# Designing a minibinder for a Pseudomonas MarR regulator

The target is a MarR family winged helix-turn-helix transcriptional regulator from Pseudomonas.

Target sequence: MLDLKSTTTQQIAMEAFFFGYQAFTAKADEMLARRGLSRVHHRILFFIAKYPGLSMKELLGYLGVSKQALNTPLRQLLEMNLVQSLAAEDDKRKRLLGFTAEGAKLEQALRREQAKLLQRVFNEAGETAVSGWLQVNQTLGHSRQSGTVEG

Starting binder: PLTGDFSPEERARIERALARLRARHKNPAALERAETLVDVLSEVYTADELIELIEDLEAMSPERFERYMRGAQ

Backbone model:
């Protein structure tokens, strides 16, 4: 039984999170690297998939980066014909982001490889562990989103 | 000319910003890359966002501008 207040338990958790994330991203990183792409490109593709009709303002907010840091990765995705501008139905001056067919194929391939890994790990770890893992990670993610309310 | 769809007033504003950038920075290869970056992003940035990009580039030191534009290939 883990002591949740122990410094040793916290150190084990930090290391497990670090190495688990490395394993989780490894295949996707290889697939992206073959195209000269990196994790920032994967994050852009992820948010376009998660939020259909994403605006540039929303994308910057989700990524948490400056516009200067976004310019080059976004240009690369546009030039590679992976993302495109979509017109908003209610305001032609709005610029919305979407996938091209090739961008959708790439995002789906990345998602599928990560899902394959998760399926194997979940089968090995079992339902109780997965449920606990989901609870911990969802709590952590919510804490980041609501930190300003509590601070 | 920009690929993005802008009104004549918006195009004039963008062109004035580009003229200031060209006056600020003199490295021809870096300027060519900056104009390419601006053109490609004109498809997804609004006029205000594109002008902000150009003004950010104008504000850089010559050394930082040249380094930034080498990384933008």
């Amino acid at each position: 039984m883990l002591d949740l207040k122990s410094t040793t338990t916290q150190q084990i958790a930090m290391e497990a999170f670090f190495f688990g994330y490395q394993a989780f991203t490894a295949k996707a990183d290889e697939m992206l690297a073959r195209r000269g792409l990196s994790r920032v490109h994967h994050r852009i593709l992820f948010f376009i998939a998660k939020y259909p009709g994403l605006s540039m303002k929303e994308l910057l907010g989700y990524l948490g980066v400056s516009k200067q840091a976004l310019n080059t990765p976004l240009r690369q995705l546009l030039e590679m014909n992976l993302v495109q501008s979509l017109a908003a139905e209610d305001d032609k001056r709005k610029r919305l982001l979407g996938f091209t067919a090739e961008g959708a194929k790439l995002e789906q391939a990345l998602r599928r490889e990560q899902a394959k890994l998760l399926q194997r790990v979940f089968n090995e770890a079992g339902e109780t562990a997965v449920s606990g893992w989901l609870q911990v990670n969802q709590t952590l993610g919510h804490s980041r989103q609501s930190g300003t309310v509590e601070g | 000319p920009l690929t993005g769809d802008f009104s004549p007033e918006e195009r004039a504003r963008i062109e004035r910003a580009l003229a200031r950038l060209r006056a600020r920075h003199k490295n021809p290869a870096a300027l060519e890359r900056a104009e390419t970056l601006v053109d490609v992003l004109s498809e997804v940035y609004t006029a205000d966002e594109l002008i902000e990009l150009i003004e950010d580039l104008e504000a850089m030191s010559p050394e930082r501008f040249e380094r930034y534009m080498r990384g933008a290939q």

Every structure and outcome here is computed, with nothing measured in a lab.

## Helix 2 and its neighbouring loop

Round 1. Do the binder mutations T3S and Y45Q undermine the starting design?

Prediction: Yes, severely, and no reliable complex emerges. Binder Thr3 has no stable contact, whereas loop residue Tyr45 rests against target Met56, Lys67 and Leu74 and hydrogen-bonds to Asn71. Losing that ring is the likelier cause.

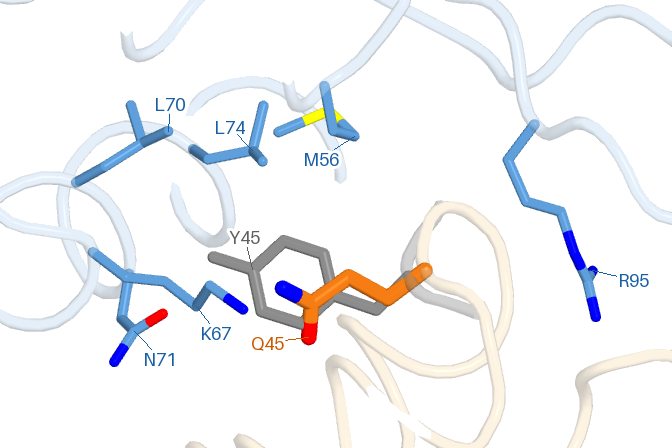
Y45Q on the earlier pose near Met56, Lys67, Asn71 and Leu74, with the old side chain gray, the new orange and target residues blue. Only one of the repeated predictions is pictured each time, with dashes for its possible hydrogen bonds; the text follows the consensus of the predictions, so the two can differ.

Round 2. What is the binding outcome of V40E and L41I?

Prediction: A large reduction, leaving the placement uncertain. In helix 2, Val40 meets target Arg75, Leu78 and Glu79, while Leu41 meets Asn71, Leu74 and Arg75. A negative charge near Glu79, a differently branched side chain, or both may spoil the fit.

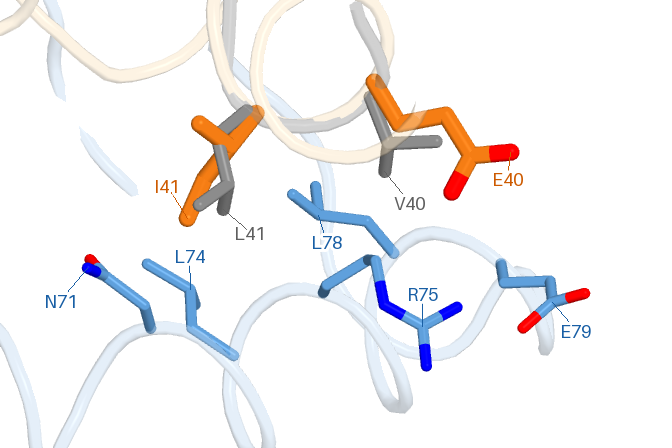
V40E and L41I beside target Asn71, Leu74, Arg75, Leu78 and Glu79.

Round 3. How do L41F, E43G and Q73H look for binding?

Prediction: Very poor, with no dependable arrangement. Phenylalanine may crowd Leu41's site, and glycine may loosen the helix where Glu43's backbone bonds to target Ser85. Gln73's backbone bond to target Arg75 is also in play, so blame cannot be assigned.

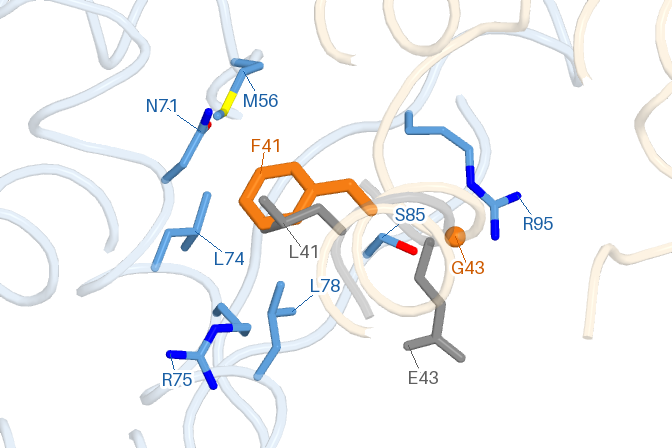
L41F and E43G near target Leu74, Arg75, Leu78 and Ser85.

## Helix 4 and the central contacts

Round 4. How do A72D and Q73Y affect complex formation?

Prediction: It is essentially unaffected. Both binder positions, at the end of helix 4 and just beyond, lose their backbone hydrogen bonds to target Arg75, which therefore seem dispensable. The starting design remains the running best.

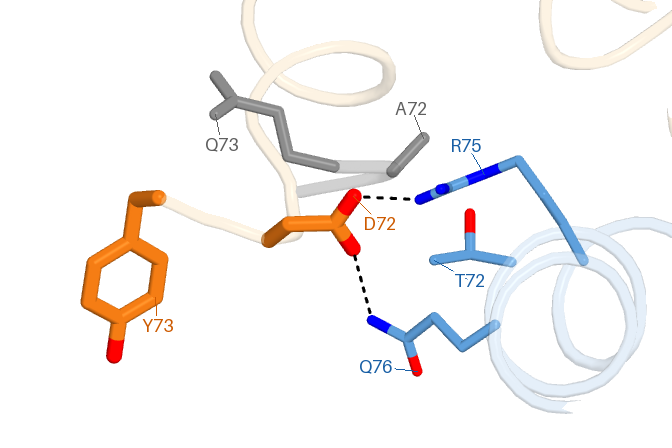
A72D and Q73Y near target Thr72, Arg75 and Gln76, with the old binder on the new pose.

Round 5. What is the binding consequence of E43D and Y45L?

Prediction: Reduced binding. Asp43 keeps the backbone bond to target Ser85, but Leu45 retains only Met56 among the tyrosine's partners. Leucine's shorter reach and lack of a hydroxyl probably matter.

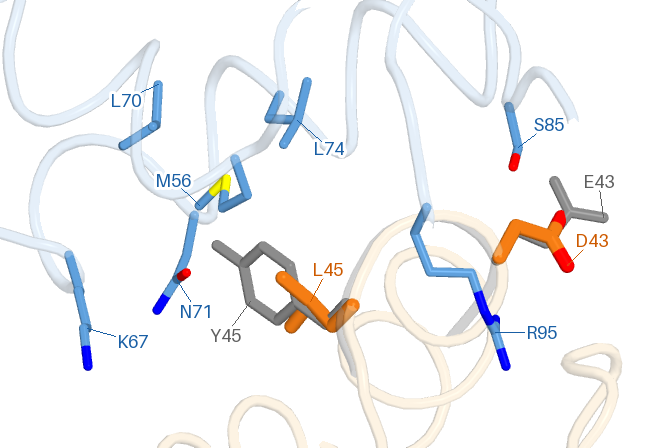
E43D and Y45L near target Met56, Lys67, Asn71, Leu74 and Ser85.

Round 6. Do L37Y and D56N undermine the running best?

Prediction: Yes, badly, and the binder finds no convincing position. Leu37 in helix 2 lies against target Asn71 and Arg75, where a rigid ring may not fit. Asp56 in helix 3 only grazes target Gln68, making it the weaker suspect.

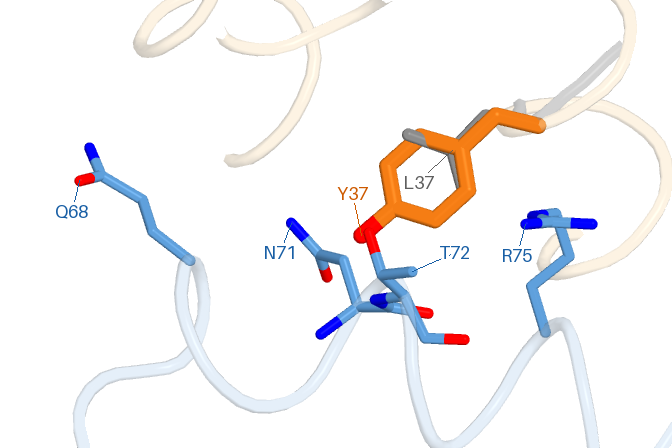
L37Y on the earlier pose beside target Asn71, Thr72 and Arg75.

Round 7. What is the binding outcome of Y45F and E49I?

Prediction: A steep reduction, without a trustworthy complex. Phenylalanine lacks the hydroxyl that can bond to target Asn71, while isoleucine removes a helix 3 negative charge near target Lys67. Either loss could contribute.

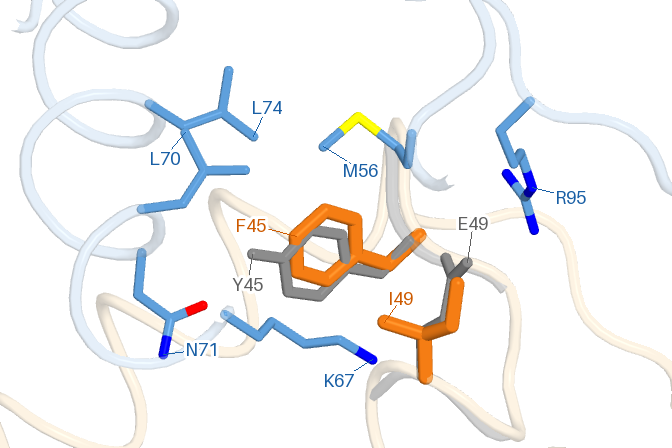
Y45F and E49I on the earlier pose near target Met56, Lys67 and Asn71.

## Helix 3 and the N-terminal loop

Round 8. How do S7E and L53M look for binding?

Prediction: Promising, as binding improves. In helix 3, Leu53 only brushes target Asn71, whereas the longer, flexible Met53 settles against it. That may explain the gain, although Tyr45 loses contact with target Leu74 and Glu7, away from the interface, could contribute indirectly. Both mutations enter the running best.

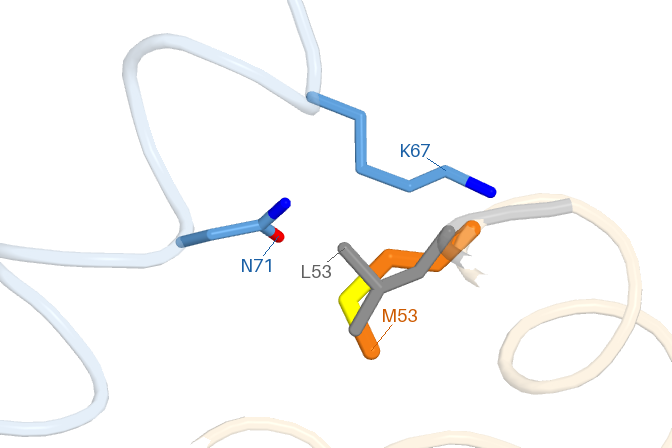
L53M beside target Lys67 and Asn71.

Round 9. How do F6H and E43K affect complex formation?

Prediction: It is about the same, and neither is kept. Binder position 6 still skims target Arg95, and Lys43 holds the bond to target Ser85 despite the reversed charge, as suits a backbone contact. Tyr45 regains target Leu74 but loses a backbone bond to Arg95.

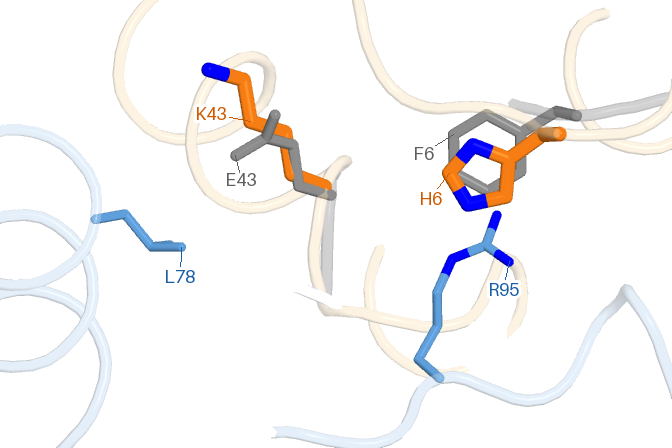
F6H and E43K with target Leu78 and Arg95.

Round 10. What is the binding consequence of F6M, E52Y and R64V?

Prediction: Greatly reduced binding, with no settled placement. Phe6 and helix 4's Arg64 make only glancing contact, with target Arg95 and Gln68 respectively. Glu52 in helix 3 forms a salt bridge with target Lys67 that tyrosine cannot, making its loss a plausible but unproven cause.

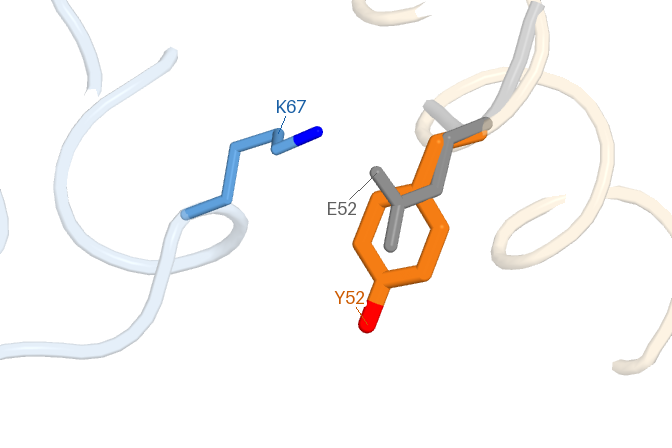
E52Y on the earlier pose beside target Lys67.

Round 11. Do D5G and Q73K undermine the running best?

Prediction: No, the variant keeps pace, though it is not adopted. Backbone bonds from these loop positions to target Arg95 and Arg75 fade to faint contacts. Binder Glu43 engages target Ser85 more closely, perhaps compensating.

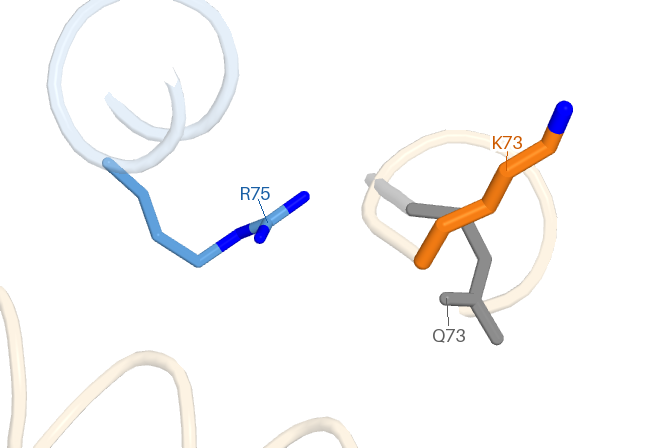
Q73K beside target Arg75.

## Helix 2 and the flanking helices

Round 12. What is the binding outcome of V38A and E43T?

Prediction: An improvement, and both join the running best. Position 38 has no lasting target contact before or after, and Thr43 preserves the backbone bond to target Ser85. Binder Tyr45 recovers target Leu74 while Val44 loses target Met56. These small shifts do not clearly explain the gain.

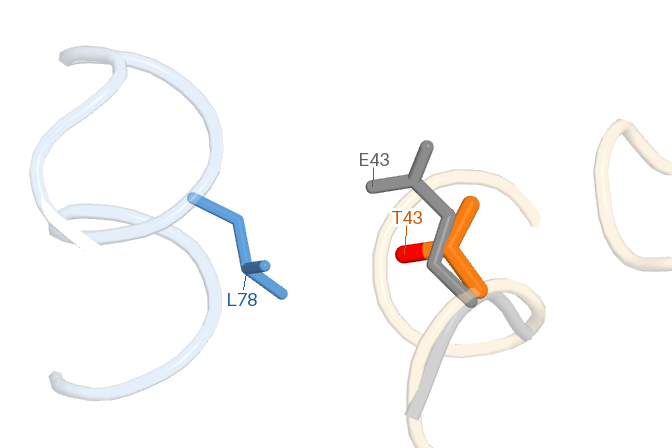
E43T beside target Leu78.

Round 13. How do F6A and E49D look for binding?

Prediction: Poor, as binding deteriorates. Yet Asp49 turns a marginal contact with target Lys67 into a salt bridge, and binder Asp5 trades its backbone bond to target Arg95 for another salt bridge. Position 6 stays marginal. The contacts leave the decline unexplained, and added charge pairs evidently guarantee nothing.

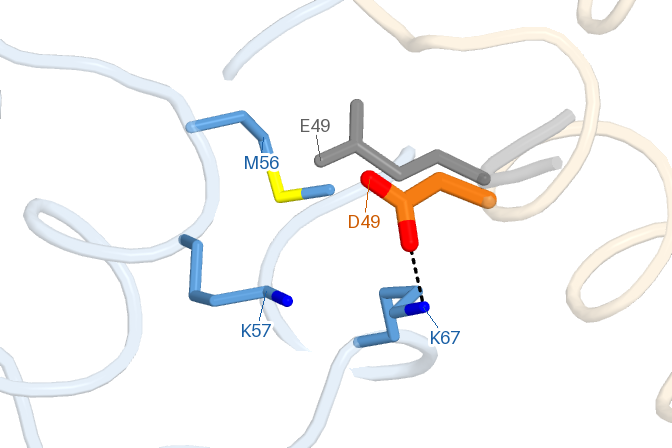
E49D near target Met56, Lys57 and Lys67.

Round 14. How do L41M and Y68A affect complex formation?

Prediction: It is strongly disfavoured, with no credible arrangement. Tyr68 in helix 4 lies against target Gln68 and hydrogen-bonds to that residue's backbone and to Asn71. Alanine cannot replace such a side chain, though methionine may also disturb Leu41's packing against target Leu74.

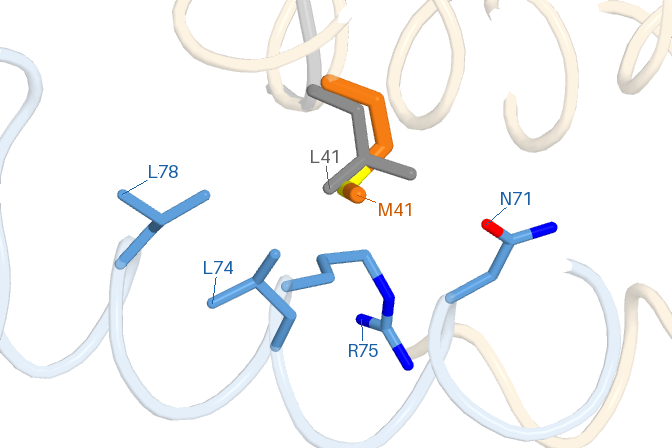
L41M among target Asn71, Leu74, Arg75 and Leu78.

Round 15. What is the binding consequence of V40W and V44Q?

Prediction: Sharply reduced binding, and the placement becomes unreliable. Val44 sits among target Leu74, Leu78, Ser85 and Leu97, a mostly oily patch that probably suits polar glutamine badly. Tryptophan may also overfill Val40's site by target Leu78.

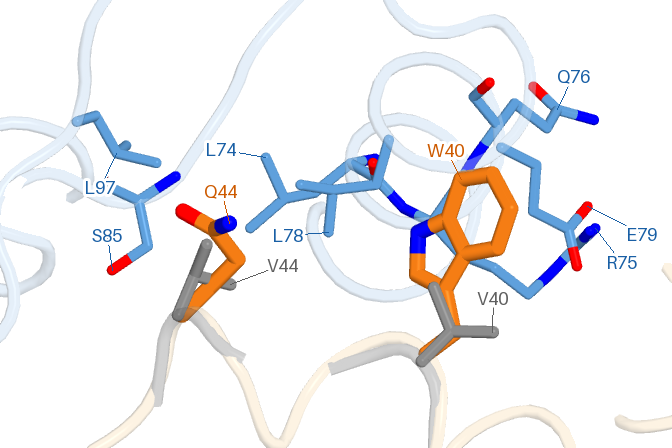
V40W and V44Q on the earlier pose near target Leu74, Leu78, Glu79 and Leu97.

Round 16. Do A29E, L37M and L57F undermine the running best?

Prediction: No, they build on it, and all are kept. Met37 preserves the contacts with target Asn71 and Arg75 and adds Thr72, perhaps by bending where round 6's tyrosine could not. Phe57 in helix 3 newly grazes target Asn71, while Glu29 in helix 2 makes no persistent contact. No single mutation can take the credit.

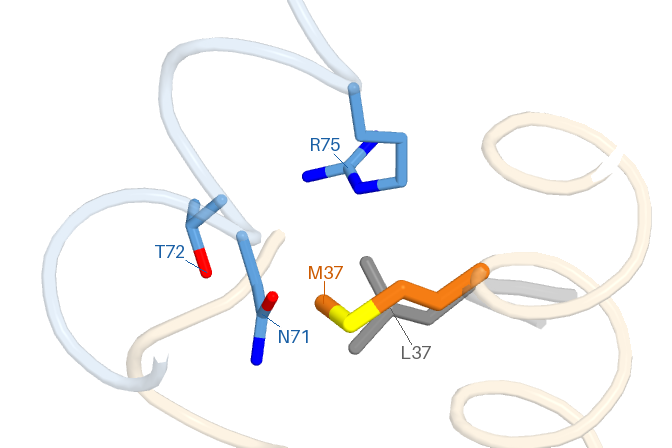
L37M beside target Asn71, Thr72 and Arg75.

## The whole interface

The best design carries S7E, A29E, L37M, V38A, E43T, L53M and L57F. It is predicted to bind far better than the start, with a confidently modelled interface.

Final binder: PLTGDFEPEERARIERALARLRARHKNPEALERAETMADVLSTVYTADELIEMIEDFEAMSPERFERYMRGAQ

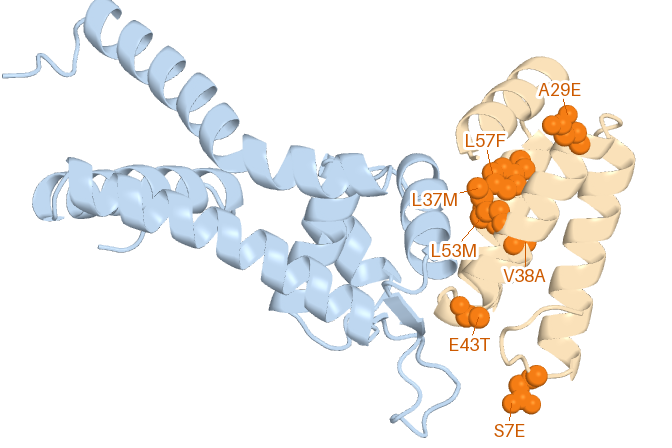
The final complex, with the target pale blue, the binder pale orange and side chains that differ from the start as orange spheres.

The predictions favour a compact hydrophobic centre, with binder Val40, Leu41 and Val44 covering target Leu74, Arg75 and Leu78. Around it, they favour tyrosines at binder positions 45 and 68, both hydrogen-bonding to target Asn71, and Glu52 paired with target Lys67. Flexible methionines at binder positions 37 and 53 appear to suit the surface around Asn71.

Binder position 43 bonds through its backbone and accepts varied side chains, with threonine in the best design. Positions 5, 72 and 73 also seem forgiving.

The predictions argue against bulky rings at binder positions 37, 40 and 41, polar or charged groups at 40 and 44, and replacing Leu41, Tyr45, Glu52 or Tyr68. Because every round combines mutations, each of these preferences remains an inference.